# Varying a minibinder against chemosensory protein CSP1

The target is chemosensory protein CSP1 from Endopterygota.

Target sequence: MRLIFYSFLIYLAIADERYTTKYDNIDIDAVISTERLLQNYIKCLLDLVVCTEEGSELKKNMPDAIQNDCSKCSDKQKEGSDKLILYLINNKPEYWQLLEEKYDPTGENTKKFIEFKRMMTERTAMYATVSK

Starting binder sequence: QQQQQQNAEKLRQAHQQIMKELRSAPPKDLKKIRRQLVIAALLYGFDLDEQEEYKDEFYDVYEEVARRRAQ

Predicted complex (target, then binder):
């Protein structure tokens, strides 16, 4: 029992407190605009196919990214994840529902994300109107 | 090309099975069975939101869930 506990603690200690940046150069705009690429990532996250190395890293980190508000993410990872999540919610809601059921089953993080982005959109529109 | 046509046929077969299950499933399972259509489309490489011919062809899945929920 203590050896298992030490193995768990050692695993946590060698796990980077932040997600790896090896895949920070993924072009999220290309993924969003290329349905086959998008579908491959979605299938990997849902355990429907064997993941690529990139997909395996995303799937490994997905629960914490969603539940921890991407607190371990680099700035590029957070920007990319926000863009992807917003795209799925607005344009692929059926894909998002599948992911939400697996990774955000209470829906609390999705709800907070939508409300935050809605508020930021309204502020941007208000600023543009005042500037004219 | 030949693989895409075979995958289209597999998607239509999945749709037929999904409709059969929707008509007899308990109400708690209706959303889960409807989601099987999205999963099948993903597996066979179809985008139901962008490919209007398939979106229209399979819309009856959504209508059946709505009908069952109105009971």
């Amino acid at each position: 029992m203590r050896l298992i506990f030490y193995s768990f603690l050692i695993y946590l200690a060698i796990a980077d407190e932040r997600y790896t940046t090896k895949y920070d150069n993924i072009d999220i705009d290309a993924v969003i605009s290329t349905e086959r690429l998008l579908q491959n990532y979605i299938k990997c996250l849902l355990d429907l196919v064997v993941c690529t190395e990139e997909g395996s890293e995303l799937k490994k980190n997905m629960p914490d990214a969603i539940q921890n508000d991407c607190s371990k993410c680099s700035d590029k990872q957070k920007e990319g994840s926000d863009k992807l999540i917003l795209y799925l919610i607005n344009n692929k809601p059926e894909y998002w529902q599948l992911l939400e059921e697996k990774y955000d089953p209470t829906g609390e993080n999705t709800k907070k994300f939508i409300e935050f982005k809605r508020m930021m959109t309204e502020r941007t529109a208000m600023y543009a109107t005042v500037s004219k | 090309q030949q693989q895409q046509q075979q995958n289209a046929e597999k998607l239509r077969q999945a749709h037929q099975q999904i409709m059969k299950e929707l008509r007899s499933a308990p109400p708690k399972d209706l959303k889960k069975i409807r989601r099987q259509l999205v999963i099948a489309a993903l597996l066979y490489g179809f985008d139901l939101d962008e490919q209007e011919e398939y979106k229209d062809e399979f819309y009856d899945v959504y209508e059946e869930v709505a009908r069952r929920r109105a009971q």

All structures and outcomes below are computed predictions, and none has been measured in the laboratory.

## 1. Ile39Val+Leu43Phe+Asp47Val

In binder helix 2, Ile39 rests against target Leu48 and Leu98, and Leu43 against Leu48. The binder's loop residue Asp47 forms a salt bridge with target Lys92 while touching the like-charged Glu35.

Our model estimates that these replacements diminish binding, so the starting sequence remains the working design. The variant cannot be placed reliably on the target. Disturbed hydrophobic packing or the missing charge could be responsible.

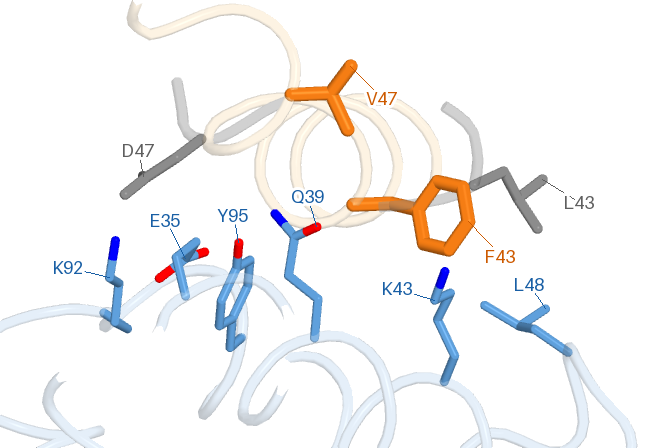
Asp47Val and Leu43Phe overlaid on the earlier pose near target Glu35, Leu48 and Lys92, with old side chains gray, new ones orange and target residues blue. Each close-up shows one of several predicted models, with close polar atoms joined by dashes; some don't hold up in repeat predictions, and the text doesn't count them.

## 2. Tyr54Leu

Tyr54, in binder helix 3, makes no lasting contact with the target.

With Tyr54Leu included, the binder is predicted to outbind the working design, and the replacement is kept. Leu54 makes no steady contact either, but binder Tyr59 gains a hydrogen bond to target Glu94, while binder Ile39 loses touch with target Leu48. The benefit seems indirect, perhaps through how the helices settle together.

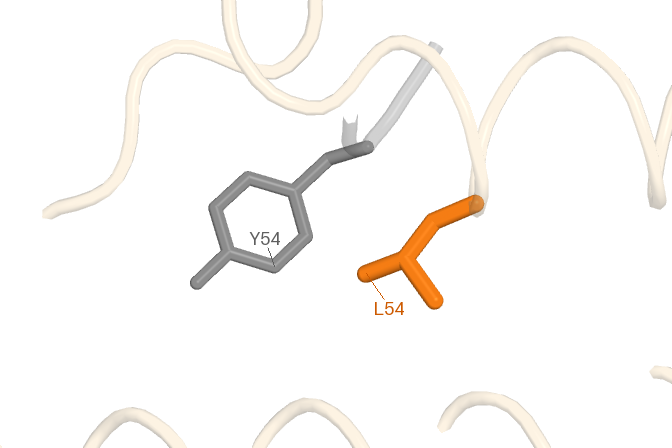
Tyr54Leu, with the old binder overlaid on the new pose and no target residue close enough to draw.

## 3. Arg34Asn

Arg34, in binder helix 2, only grazes target Gln97.

In terms of predicted binding, Arg34Asn makes the binder far inferior to the working design, and it is dropped. No dependable pose emerges. So faint a contact hardly explains the loss, though asparagine is shorter, uncharged and less suited to a helix.

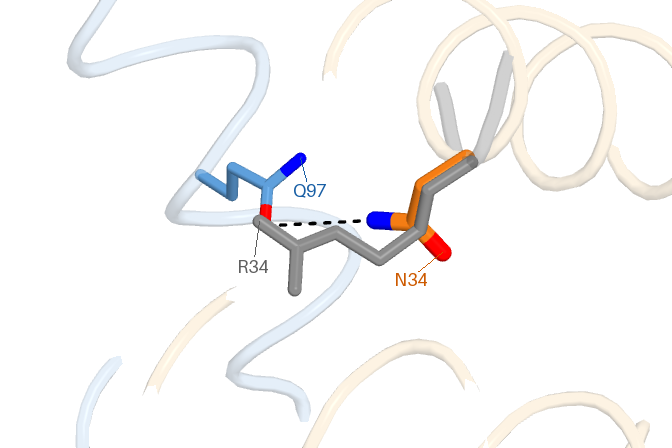
Arg34Asn beside target Gln97.

## 4. Lys55Ile

Lys55, in binder helix 3, brushes target Glu94.

As far as modelled binding goes, Lys55Ile is about neutral, and Lys55 stays. Ile55 has no steady target contact, and binder Tyr59 loses its hydrogen bond to Glu94. Neither interaction appears essential here.

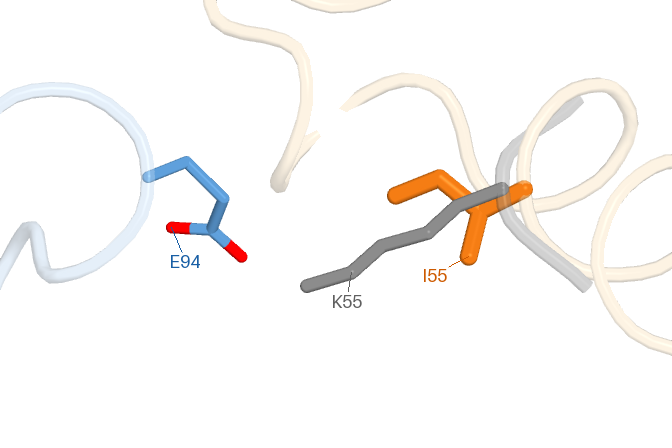
Lys55Ile beside target Glu94.

## 5. Asp47Asn

The binder's loop residue Asp47 touches target Glu35 and pairs with the positive charge of target Lys92.

Our model estimates that Asp47Asn weakens binding, so the aspartate is retained. Asn47 still touches Glu35, but the salt bridge disappears, as does the hydrogen bond from binder Tyr59 to target Glu94. Because the two side chains are similar in shape, attraction to Lys92 probably outweighs repulsion from Glu35.

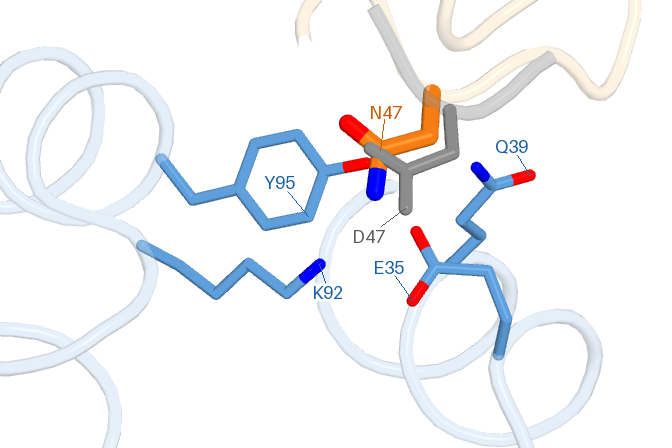
Asp47Asn among target Glu35, Gln39, Lys92 and Tyr95.

## 6. Phe46Ile

Phe46, in the same binder loop, has a backbone hydrogen bond with target Gln39.

As long as it carries Phe46Ile, the binder is expected to outbind the working design, so this replacement joins Tyr54Leu. The bond to Gln39 persists, and binder Leu42 gains packing and a backbone hydrogen bond with target Lys43. Binder Arg35 loses its packing against target Glu101. Isoleucine may let the end of helix 2 sit more snugly on the target.

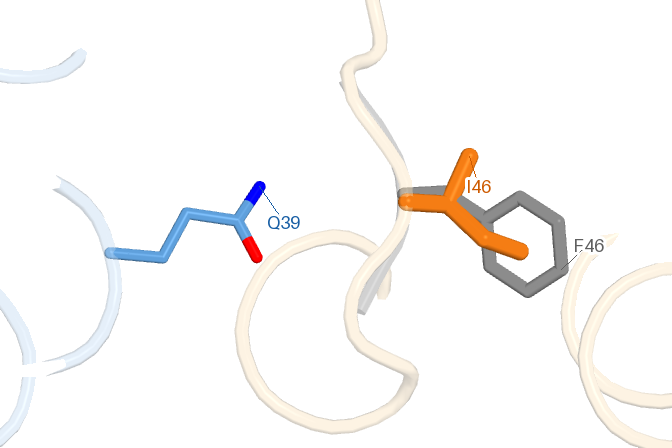
Phe46Ile beside target Gln39.

## 7. Ile39Tyr+Leu43Phe+Ile46Met

Binder Ile39 and Leu43 lie against target Leu98 and Leu48, respectively, and binder Ile46 holds the backbone bond with target Gln39.

For binding the target, this trio presumably makes the binder much inferior to the working design, and it is discarded. Tyr39 reaches both leucines and Met46 keeps the bond, but Phe43 loses Leu48. The aromatic rings may fit this patch poorly, although no single replacement can be blamed.

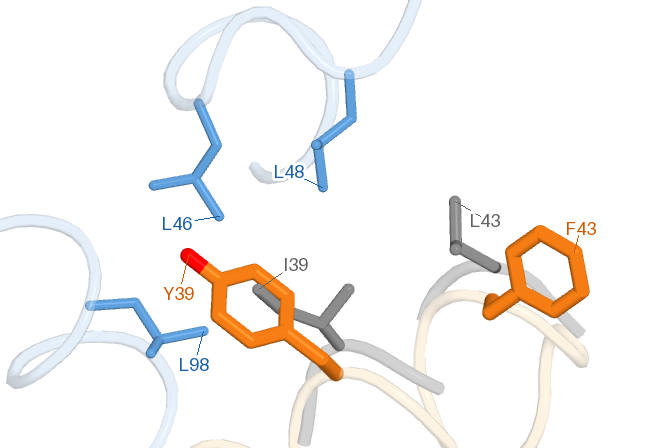
Ile39Tyr and Leu43Phe near target Leu46, Leu48 and Leu98.

## 8. Lys31Asn+Ile46Val+Tyr59Leu

Lys31, in binder helix 2, lightly touches target Gln97. Binder Ile46 bonds with target Gln39, and binder Tyr59 with target Glu94.

For predicted binding, the combination is strongly detrimental, and the working design stands. Val46 preserves the backbone bond, while Asn31 and Leu59 make no steady contacts. Binder Arg35 regains packing on target Glu101, and binder Asp49 no longer sits by the like-charged target Glu94, yet neither compensates. Variant 4 loses the Tyr59 bond harmlessly, so that loss alone is an unlikely explanation.

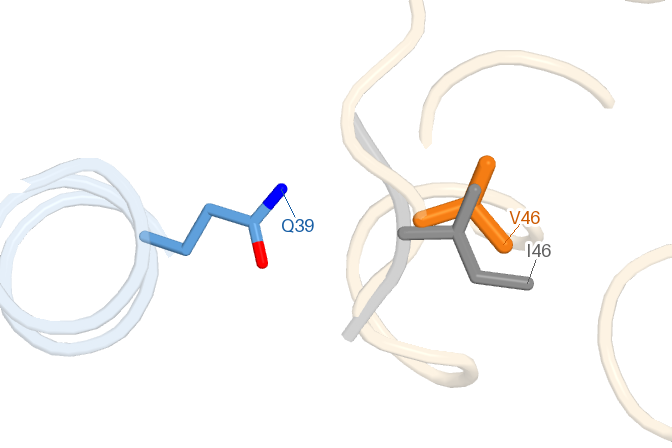
Ile46Val beside target Gln39.

## 9. Leu42Tyr+Gly45Val+Asp47Ser

Leu42, in binder helix 2, nestles among target Gln39, Ile42, Lys43 and Tyr95. In the binder loop, Gly45 skims target Gln39 and Asp47 pairs with target Lys92.

Our model estimates that these replacements sharply diminish binding, and none is kept. The model finds no trustworthy pose. Tyrosine may crowd the site, valine may strain a turn suited to glycine, and serine cannot form the salt bridge.

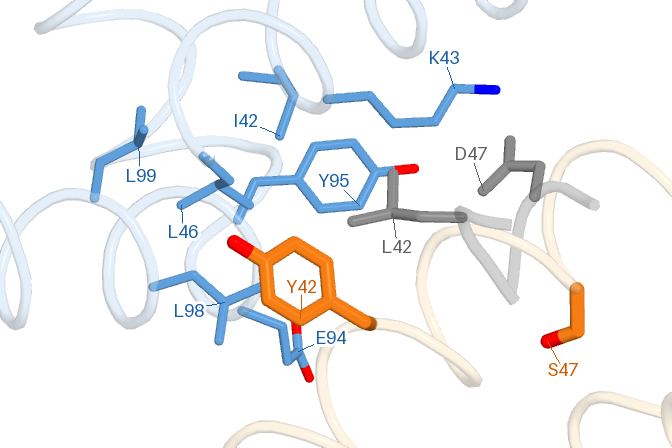
Leu42Tyr and Asp47Ser overlaid on the earlier pose, with target residues including Ile42, Lys43 and Tyr95.

## 10. Glu9Arg

Glu9, in binder helix 1, has no steady partner on the target.

With Glu9Arg included, the binder is predicted to track the working design closely, and Glu9 stays. Arg9 finds no partner either, which probably explains why reversing the charge matters little.

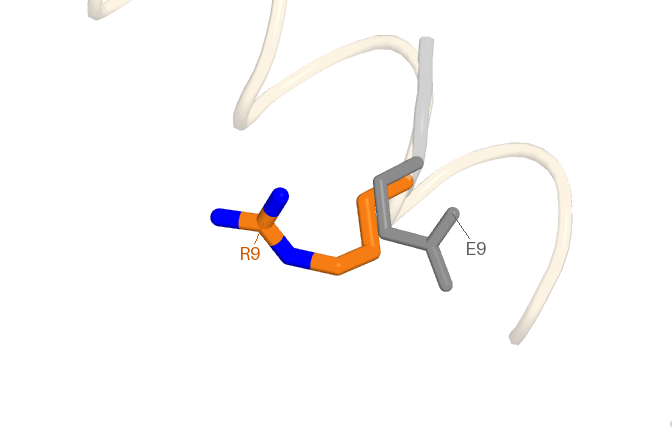
Glu9Arg, with no target residue near enough to show.

## 11. Val38Asp+Ile39Tyr+Gly45Ala

Val38, in binder helix 2, sits against target Glu94, Tyr95 and Leu98. Binder Ile39 also touches Leu98, and binder Gly45 just reaches target Gln39.

In terms of computed binding, this set leaves the binder far below the working design, and it is set aside. Its position on the target is unresolved. An aspartate in a largely hydrophobic patch beside Glu94 is a plausible cause, but it is never tried alone.

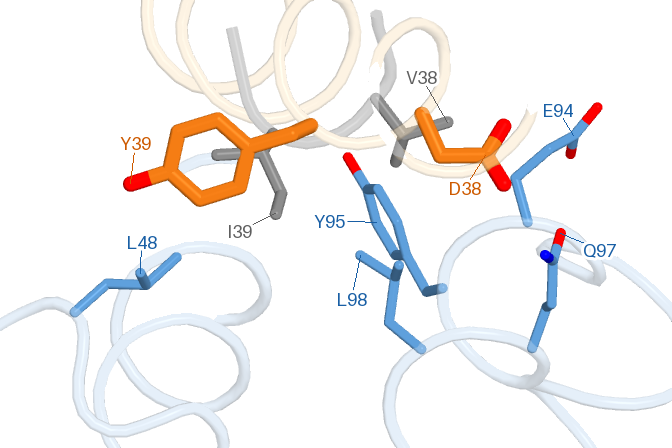
Ile39Tyr and Val38Asp overlaid on the earlier pose near target Leu48, Glu94, Tyr95 and Leu98.

## 12. Gln1Ser+Glu21Lys+Asp60Arg

Gln1 is at the binder's N-terminus, Glu21 in helix 1 and Asp60 in helix 3. None has a persistent target contact.

As far as predicted binding goes, the three together are beneficial, and all enter the working design. The new residues make no steady contacts, so the interface does not explain the gain. Added positive charge might help, although variant 10 adds some without benefit.

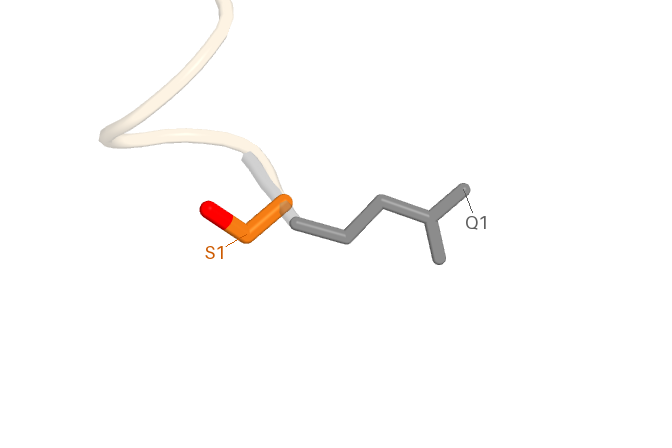
Gln1Ser, with no target residue within drawing range.

## 13. Ile46Phe

This replacement restores the original residue at binder position 46, where isoleucine has a backbone bond with target Gln39.

Our model estimates that Ile46Phe greatly diminishes binding, so Ile46 stays. The bond survives, binder Arg35 again packs against target Glu101, and binder Asp49 is no longer close to target Glu94. Together with variant 6, this suggests that the side chain matters by shaping the loop or shifting the pose.

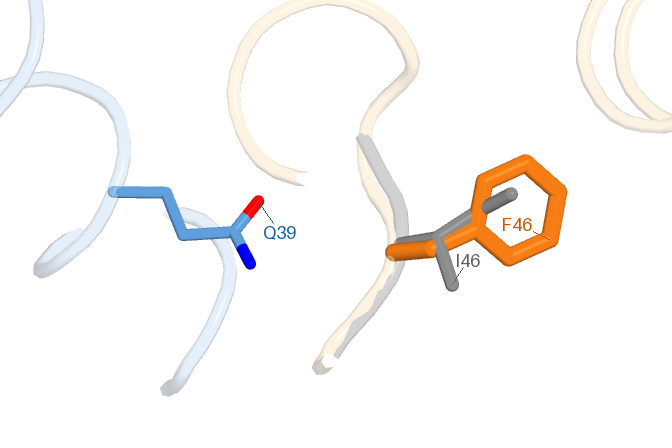
Ile46Phe beside target Gln39.

## 14. Leu42Met

Binder Leu42 contacts target Gln39, Ile42, Lys43 and Tyr95, and has a backbone hydrogen bond with Lys43.

With Leu42Met in place, the binder is expected to bind much like the working design, which keeps its leucine. Met42 reproduces all these contacts, probably because it is flexible, hydrophobic and similar in size.

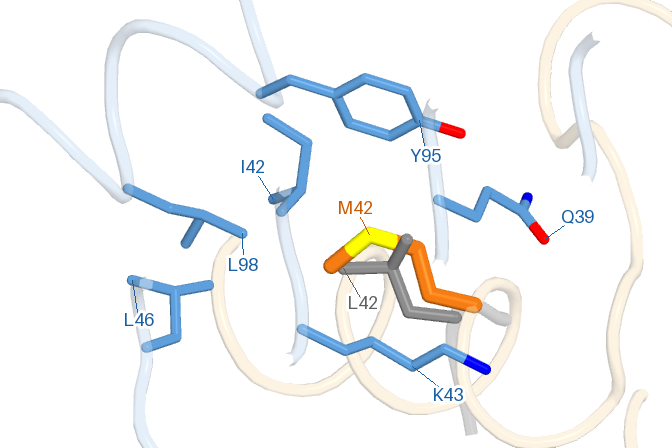
Leu42Met among target Gln39, Ile42, Lys43 and Tyr95.

## 15. Arg34Ala+Leu43Met+Tyr59Trp

Binder Arg34 now forms a hydrogen bond with target Gln97. Binder Leu43 leans on target Leu48, and binder Tyr59 bonds with target Glu94.

For binding the target, these replacements presumably make the binder far inferior to the working design, and they are not adopted. Met43 still touches Leu48 and binder Arg35 gains packing on target Glu101, but both hydrogen bonds vanish. Given variant 3, losing the arginine is a likely contributor.

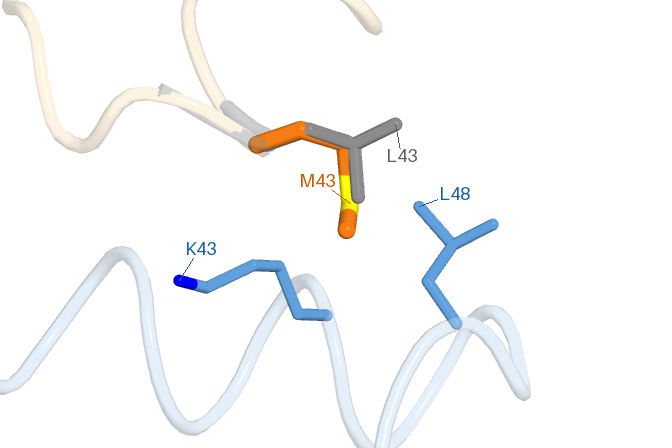
Leu43Met beside target Lys43 and Leu48.

## 16. Arg34Glu+Leu42Ile+Ile46Leu

Binder Arg34 bonds with target Gln97, Leu42 fills the site by target Tyr95, and Ile46 bonds with target Gln39.

As far as modelled binding goes, the combination is highly detrimental, and the working design is unchanged. No reliable complex is obtained. Arg34 is lost again, and altered branching at positions 42 and 46 may also spoil the fit.

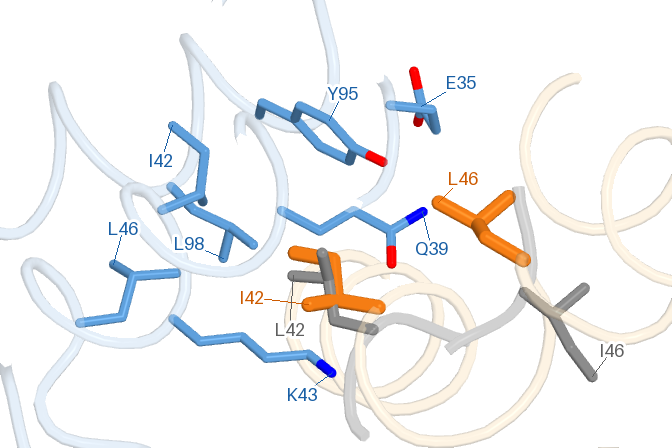
Leu42Ile and Ile46Leu, with target residues including Gln39, Ile42, Lys43 and Tyr95.

## The resulting design

The best design is variant 12, which carries Gln1Ser+Glu21Lys+Phe46Ile+Tyr54Leu+Asp60Arg. It is predicted to bind far better than the starting binder, and its interface is modelled with confidence.

Final sequence: SQQQQQNAEKLRQAHQQIMKKLRSAPPKDLKKIRRQLVIAALLYGIDLDEQEELKDEFYRVYEEVARRRAQ

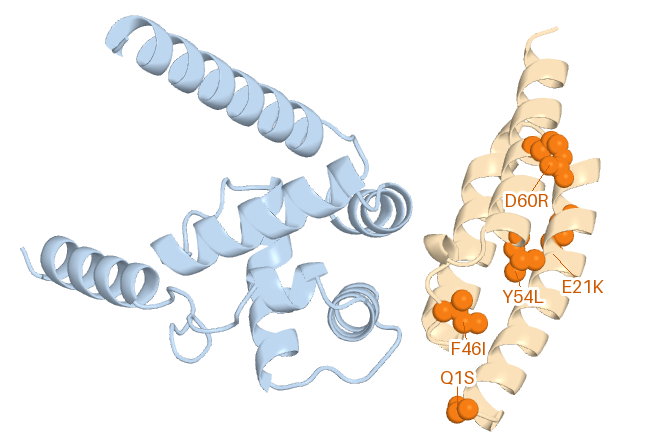
The final complex, with the target pale blue, the binder pale orange and side chains that differ from the start as orange spheres.

## What this target wants from a binder

The predictions favor aliphatic side chains along binder helix 2: Val38 against target Tyr95 and Leu98, leucine or methionine at 42 against target Ile42, Lys43 and Tyr95, and Leu43 against target Leu48. In the loop, they prefer isoleucine to phenylalanine at 46, and aspartate at 47 to pair with target Lys92.

Around this core, the model favors keeping binder Arg34 by target Gln97. Binder Arg35 and Asp49 form salt bridges with target Glu101 and Lys92, respectively, though neither is varied. Binder Lys55 and Tyr59 engage target Glu94, but those bonds seem less critical. Away from the interface, Leu54 and the combination of Ser1, Lys21 and Arg60 are also favored.

The predictions argue against removing Arg34, neutralizing Asp47 or restoring Phe46. Aromatics at 39, 42 or 43, a charge at 38 and replacements of Gly45 also look risky, though they appear only in combinations.